The target was a putative transcriptional regulator, possibly just one domain of it.

Target sequence (residues cited without a prefix): MNANLAPKKLRVRASVLDQARRLCGFTSDEQLGAELGLSSTTVRNLRHGRTSPTLITALKISRLAGVPIEGLIVEQADESAPAA

Starting antibody Fv (heavy chain H: and light chain L:, each numbered sequentially): VH: EVQLVESGPALVKPTQTLTLTCSFSGFSLSTLGVILSWIRQPPGKALEWLALILKLSNDYYITYSSSLKTRLTISKDTSKSQVVLTMTNMDPVDTATYYCARSIPDFEYNSHYVDLWGRGTLVTVSS VL: QPVLTQPPSASGTPGQRVTISCSGSSSNIGDGGVSWYQQVPGTAPKLLIYGNSERPSGVPDRFSGSKSATSASLAISGLQSEDEADYYCAATDNSLGSAVVFGGGTKLTVL

Predicted starting complex, target first:
């Protein structure tokens, strides 16, 4: 399988973020964001598919949610404008 | 018991395609956060990172060196225990020791680092 | 050619302290952790420092690392003859899909 043109873009499923909050006992995206080193705005943008996490952030989310990284979507298409 | 072993031809002619196989044991690419990289080193020169691969459930996340990306392909051919690197249009300047390497995420610093190197395999490209 | 800048050589006498610098940019060292690798000639590199300053098991505490802004430093105190090797810094560039960038290497000679 050839994937040699550009780095793929990751997306985070909202359900994975919800699972991470549930397992960590977080009641808000602000609490989840603090754990990830991200603002609540950035977490909301991830939740709605507006922005990509870095690979390492994606791996951390997968760890907190207790799921394999397959809960993430890999894309190579243009991203929507981020709301950073 | 954890190890990485590179295999492939020792000699390649200019313009040929190089195929290298990394065989690994004692760990699985299915383990969360295991990243496998290819790195090369021309004789007497610096290390150069080539590519990484990380397994997803039904797919792979792959990044190539921006300078070499049109010549590189990583594939997983037959099992979770092997990764294959293909490099097209070889040239004498590509003479190097090629390493397979395992990286581990460092979540505190948004990075990864190599914790295990293969022995390397020397590939000479000679006209 | 290498993305990170290191001095090409360094030297010291046994017992001295030597430092090796590594200079990068906001997209690599400034945004992520630095690792250092020791390579004895004819062998594969081995991990010496990760996370800017952490030592893996088996690395003596006379090796230490630090980072400030877009630069990093490896220090070797109590220099020993077996420390003669090449030393490489590395960082992650997350803007390039977590690509790894290396320094050009520093050849350390123990006089």

All structures and binding effects described here were computed, not measured.

The first step combined H:Pro105→Leu and L:Leu96→Gly, and the prediction was, in a word, worse. H:Pro105 in CDR-H3 had rested against target Leu59, while L:Leu96 had made no lasting contact. The variant could not be placed reliably, perhaps because both replacements loosened their loops. The starting design remained the parent, the best design so far.

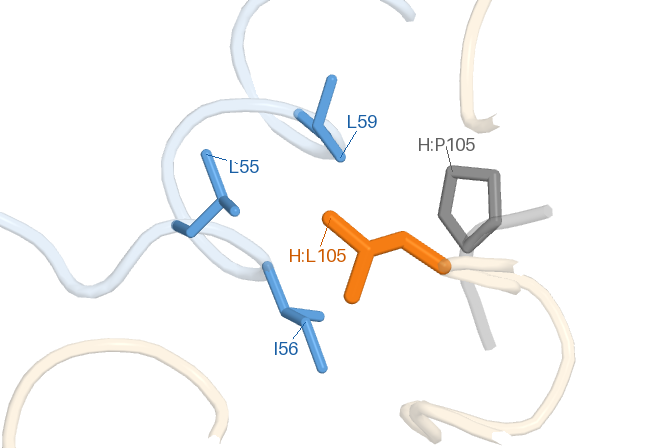
H:Pro105→Leu near target Leu55, Ile56 and Leu59, with the old side chain gray, the new one orange and the target blue. Here and below, any dashes link polar atoms that lie close in one sampled model; the description keeps to bonds found in a majority of the models.

H:Ile35→Gln, H:Tyr60→Gly and H:Asn110→Ser made predicted binding far weaker. H:Asn110 had hydrogen-bonded to Thr54, while H:Ile35 had grazed Leu55 and H:Tyr60 had grazed Lys8. With no dependable model of the new complex, the damage could not be traced, and the parent stayed.

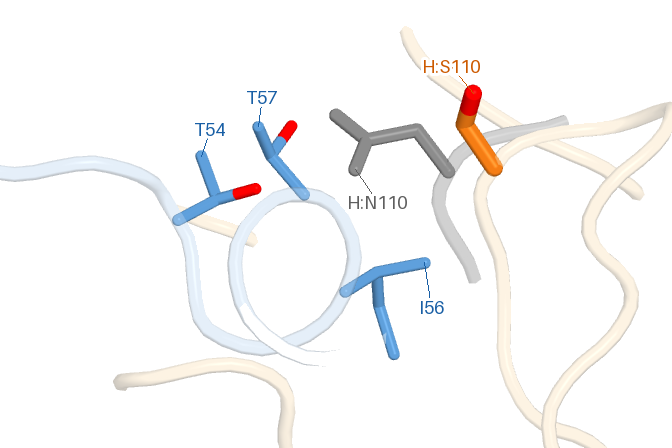
H:Asn110→Ser, overlaid on the earlier pose, with target Thr54, Ile56 and Thr57.

In the presence of H:Leu32→Phe and H:His112→Tyr, modelled binding appeared enhanced. The binder shifted, and H:Phe32 in CDR-H1 lay against Leu59 and Arg63, where leucine had met Ser62 and Arg63. H:Tyr112 in CDR-H3 kept the histidine's contact with Ile56 and added Leu55. The larger rings probably covered this hydrophobic helix more fully. Both were carried into the new parent.

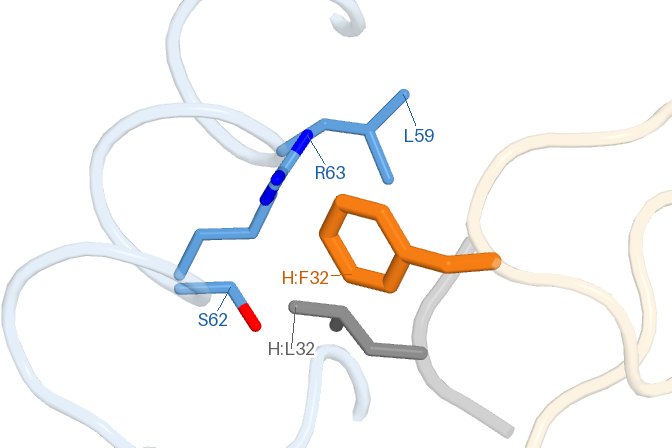
H:Leu32→Phe with target Leu59, Ser62 and Arg63.

With H:Ile104→Leu, L:Asn94→Ser and L:Ser98→Asp on the binder, computed binding rose above the parent's. In an altered pose, L:Asp98 in CDR-L3 still touched Leu55 and now hydrogen-bonded to its backbone, plausibly because a carboxylate suits the exposed amides at the start of a helix. L:Ser94 gave up the asparagine's contact with Thr54, and H:104 had no steady partner either way. All three were kept, although their shares of the gain were unknown.

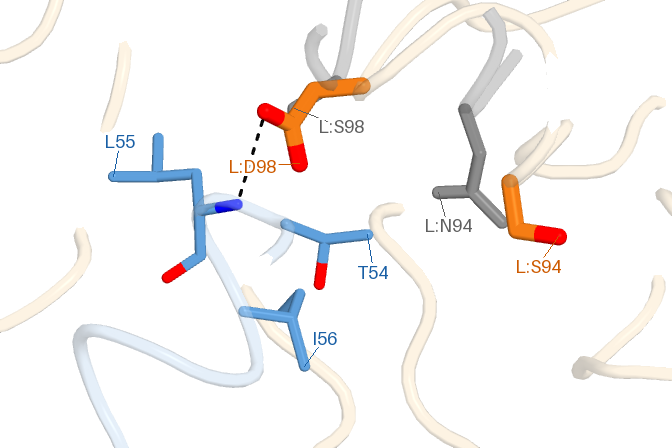
L:Ser98→Asp and L:Asn94→Ser with target Thr54, Leu55 and Ile56.

Checked in silico, H:Lys55→Ser, H:Asn58→Thr and L:Asp31→Ala looked like a wash. None of the original residues had engaged the target consistently, and of the new ones only H:Thr58 brushed it, at Glu70. The parent was unchanged.

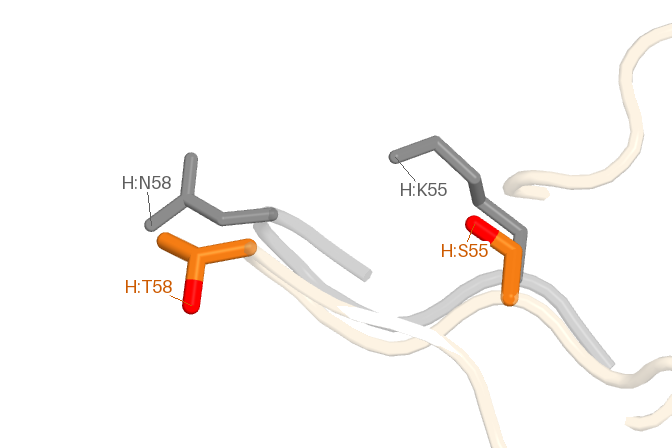
H:Asn58→Thr and H:Lys55→Ser, with no target residue close enough to draw.

After H:Ile35→Val, H:Ser57→His and L:Gly97→Lys, the model moved binding neither up nor down. L:Lys97 reached much farther than glycine, lying along Ser52, Pro53 and Thr54 and hydrogen-bonding to the Ser52 backbone. H:His57 kept the backbone hydrogen bond to Glu70 but lost the serine's other one, and H:Val35 still only skimmed Leu55. Gain and loss may have cancelled, and nothing was adopted.

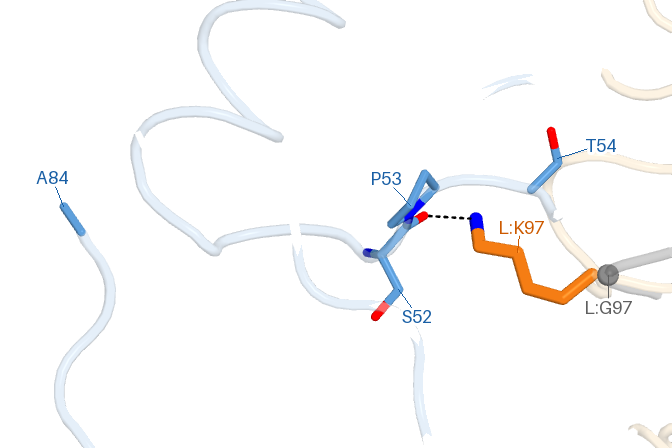
L:Gly97→Lys with target Ser52, Pro53, Thr54 and Ala84.

For H:Leu54→Ile with H:Tyr60→Asp, the one-word prediction was worse. The β-branched isoleucine met Leu55 and Leu59 instead of Ile69, while H:Asp60, like tyrosine, hardly reached Lys8. The pose changed, and H:Leu56 and H:Ser57 lost contacts with Glu70, suggesting that CDR-H2 sat less well. The pair was dropped.

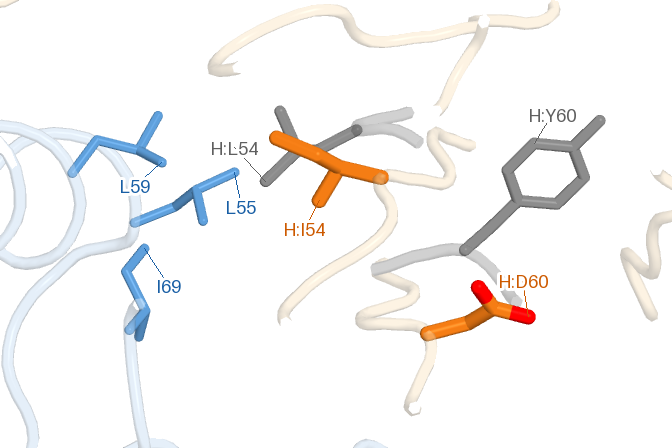
H:Leu54→Ile and H:Tyr60→Asp with target Leu55, Leu59 and Ile69.

H:Phe32→Leu, H:Tyr61→Pro and L:Leu96→Val left predicted binding much weaker, with no reliable pose, and were discarded. H:Tyr61 had bridged Lys8, Leu10, Leu55 and Ile73. Proline could hardly fill that space and may have distorted the backbone, although the ring covering Leu59 and Arg63 was removed at the same time.

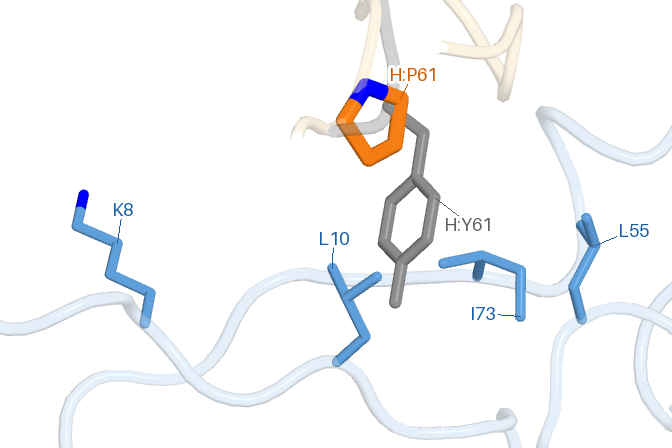
H:Tyr61→Pro with target Lys8, Leu10, Leu55 and Ile73.

With H:Ser57→Trp, H:Asp59→Glu and L:Leu96→Phe present, computed binding appeared greatly diminished. H:Glu59 preserved the salt bridge to Lys8, and L:96 remained unengaged. H:Trp57, however, traded the serine's hydrogen bonds to Glu70 for contact with Ser62, Pro68, Gly71 and Leu72. Its bulk probably displaced the loop, since the pose moved and H:Leu56 left Lys8 and Glu70. The parent stood.

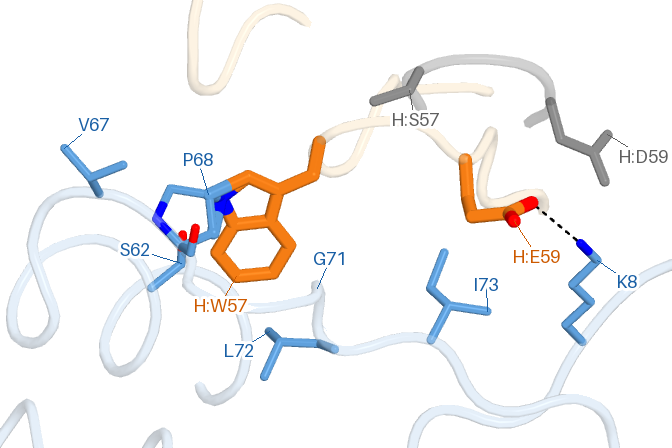
H:Ser57→Trp and H:Asp59→Glu, the old binder overlaid on the new pose, with target Lys8, Ser62, Val67, Pro68, Gly71, Leu72 and Ile73.

The next step put H:Leu54→Met, H:Tyr60→Ser and L:Gly97→Ile on the binder, and predicted binding stayed about level with the parent's. Flexible methionine retained Ile69 and added Leu55 and Leu59, but L:Asp98 no longer nestled against Leu55. H:60 and L:97 had little contact before or after. The set was not kept.

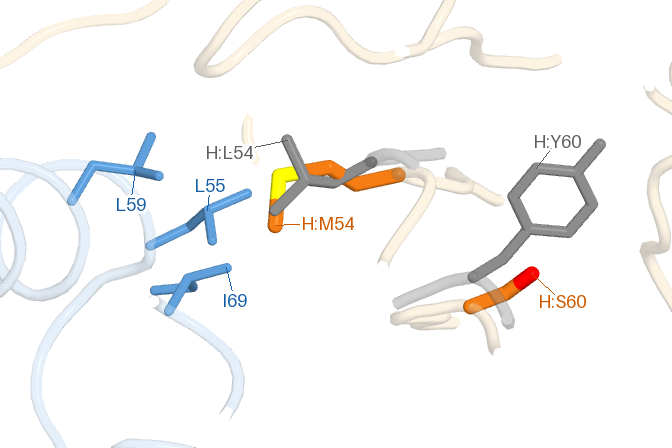
H:Leu54→Met and H:Tyr60→Ser with target Leu55, Leu59 and Ile69.

Tested computationally, H:Phe32→Leu, H:Leu54→Met and H:Tyr112→His looked like a downgrade. H:Leu32 lost Arg63 and scarcely reached Leu59, H:His112 lost Leu55, and H:Met54 exchanged Ile69 for Leu55 and Leu59. Because methionine had just been tolerated, undoing the two aromatic replacements was the likelier cause. The parent kept both.

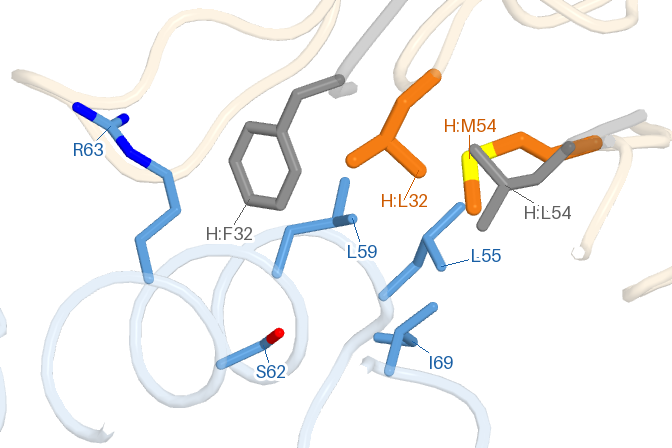
H:Leu54→Met and H:Phe32→Leu with target Leu55, Leu59, Ser62, Arg63 and Ile69.

Per the model, H:Lys55→Ser, H:Asn58→Thr and H:Glu108→Lys moved binding upward, and this variant became the parent. The first two had been neutral alongside L:Asp31→Ala, which hinted at a role for H:Lys108 in CDR-H3. Yet it had no steady target contact and H:Thr58 only grazed Glu70, so direct contacts did not explain the gain. Elsewhere, H:Leu56 exchanged Lys8 and Ile73 for Ile69, H:Asp59 reached Ile73, and H:Tyr60 settled against Leu5.

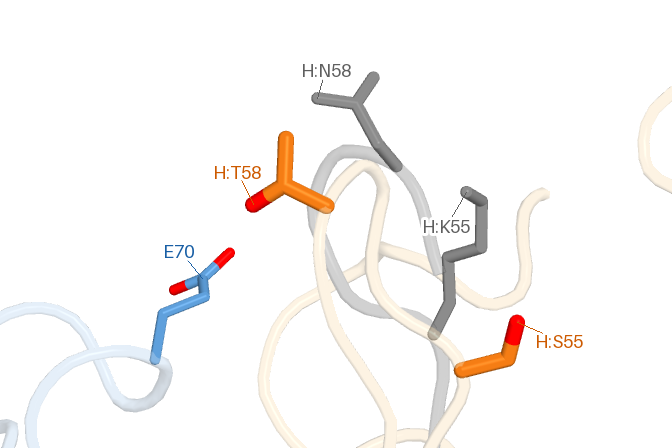
H:Asn58→Thr and H:Lys55→Ser with target Glu70.

Summed up in a word, the prediction for H:Leu56→Asp and H:Tyr61→Phe was worse. Leucine had lain against Ile69 and Glu70, whereas aspartate brought a negative charge close to Glu70 and was probably repelled. In the shifted pose, H:Phe61 kept Leu10 and Leu55 but swapped Lys8 and Lys9 for Ala58 and Ile69, and the H:Asp59 salt bridge broke. Neither replacement was retained.

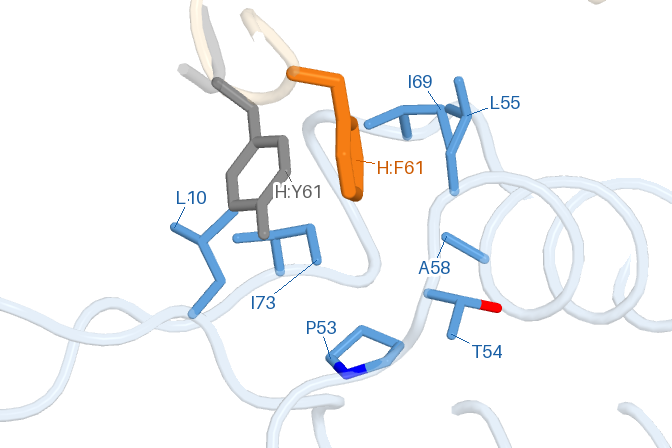
H:Tyr61→Phe with target Leu10, Pro53, Thr54, Leu55, Ala58, Ile69 and Ile73.

H:Phe32→Ile and H:Leu54→Ser weakened modelled binding sharply. Isoleucine lost Arg63 and merely skimmed Leu59 and Ile69, while the small, polar serine fell short of the leucine's fit against Leu55. Both replacements left less nonpolar surface against the helix, the likely cost, and were set aside.

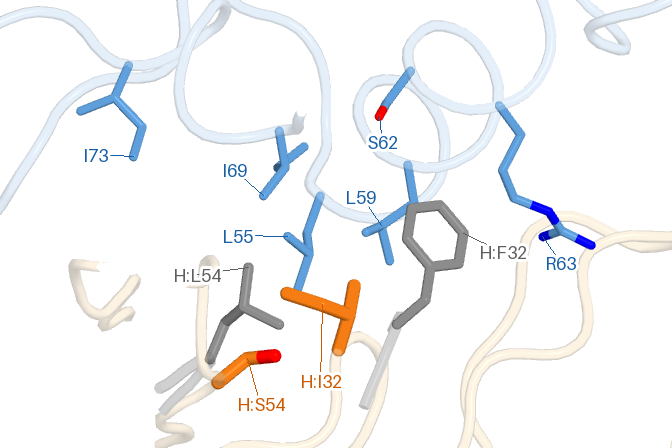
H:Phe32→Ile and H:Leu54→Ser with target Leu55, Leu59, Ser62, Arg63, Ile69 and Ile73.

In the presence of H:Leu54→Met, H:Leu56→Ile and H:Tyr60→Leu, predicted binding appeared reduced. H:Met54 added Ile69, and H:Ile56 traded that residue for Lys8 and Ile73. H:Tyr60 had by now lain along Leu5, Ala6 and Lys8, hydrogen-bonding to the Ala6 backbone, whereas leucine only brushed Lys8. That loss may have mattered, although serine had been tolerated there before these contacts formed. The parent remained.

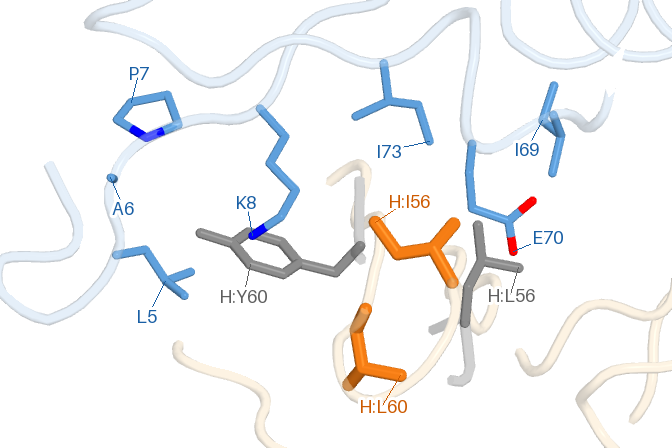
H:Leu56→Ile and H:Tyr60→Leu with target Leu5, Ala6, Pro7, Lys8, Ile69, Glu70 and Ile73.

With H:Tyr60→Pro, H:Phe107→Met and L:Gly97→Ala on the binder, computed binding fell far below the parent's. Proline abandoned the target's N-terminal segment, and L:Ala97 lost a faint touch on Thr54. H:Met107 kept Leu59 and Lys60, including the backbone hydrogen bond to Lys60, but missed Arg63. Losing either ring could have been costly, and the variant was dropped.

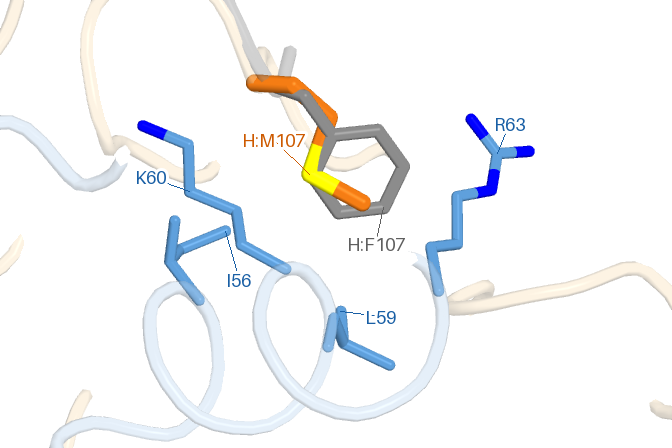
H:Phe107→Met with target Ile56, Leu59, Lys60 and Arg63.

Checked in silico, H:Phe32→Leu, H:Asp59→Ser and L:Asp98→Ser looked like a large downgrade, leaving the parent in place. H:Leu32 again made only glancing contact with Leu59. H:Ser59 reduced the Lys8 salt bridge to a hydrogen bond and lost Ile73. L:Ser98 preserved both interactions with Leu55, so the heavy-chain replacements seemed the likelier causes.

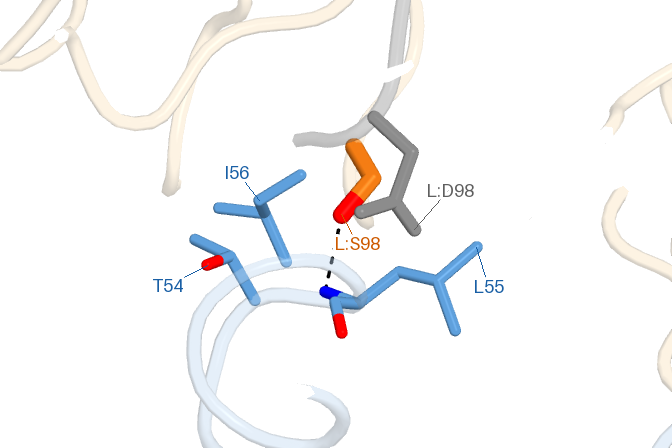
L:Asp98→Ser with target Thr54, Leu55 and Ile56.

The best design came from the twelfth step. It carried H:Leu32→Phe, H:Lys55→Ser, H:Asn58→Thr, H:Ile104→Leu, H:Glu108→Lys, H:His112→Tyr, L:Asn94→Ser and L:Ser98→Asp, had a confidently modelled interface, and was predicted to bind far better than the starting antibody.

Final sequence: VH: EVQLVESGPALVKPTQTLTLTCSFSGFSLSTFGVILSWIRQPPGKALEWLALILSLSTDYYITYSSSLKTRLTISKDTSKSQVVLTMTNMDPVDTATYYCARSLPDFKYNSYYVDLWGRGTLVTVSS VL: QPVLTQPPSASGTPGQRVTISCSGSSSNIGDGGVSWYQQVPGTAPKLLIYGNSERPSGVPDRFSGSKSATSASLAISGLQSEDEADYYCAATDSSLGDAVVFGGGTKLTVL

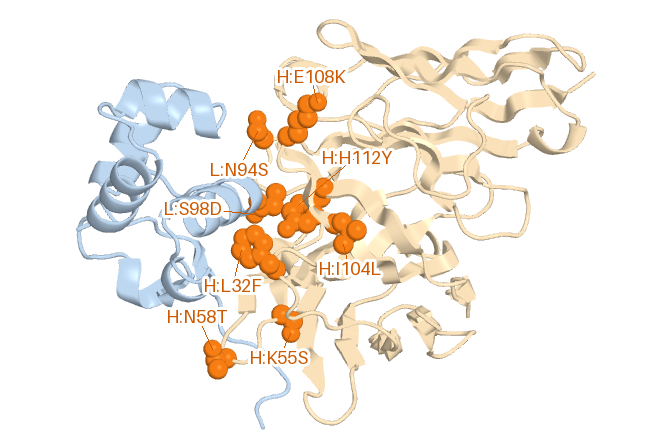
The final complex, with the target pale blue, the binder pale orange and side chains differing from the start as orange spheres.

The predictions favored aromatic cover for the target helix from Leu55 to Arg63: H:Phe32 and H:Phe107 over Leu59 and Arg63, and H:Tyr112 over Leu55 and Ile56. In CDR-H2, they favored leucine or methionine at H:54, leucine at H:56 beside Ile69 and Glu70, an acid at H:59 for Lys8, tyrosine at H:60 along the N-terminal segment, and H:Tyr61 linking Leu10 to Leu55. Hydrogen bonds from H:Asn110 to Lys60 and from L:Asp98 to the Leu55 backbone completed the core of the interface.

The predictions disfavored variants with an aliphatic residue in place of H:Phe32, serine at H:54, an acid facing Glu70, tryptophan at H:57, or proline at H:60 or H:61. Because replacements always came in groups, these preferences remained inferences, and added contacts alone did not guarantee stronger predicted binding.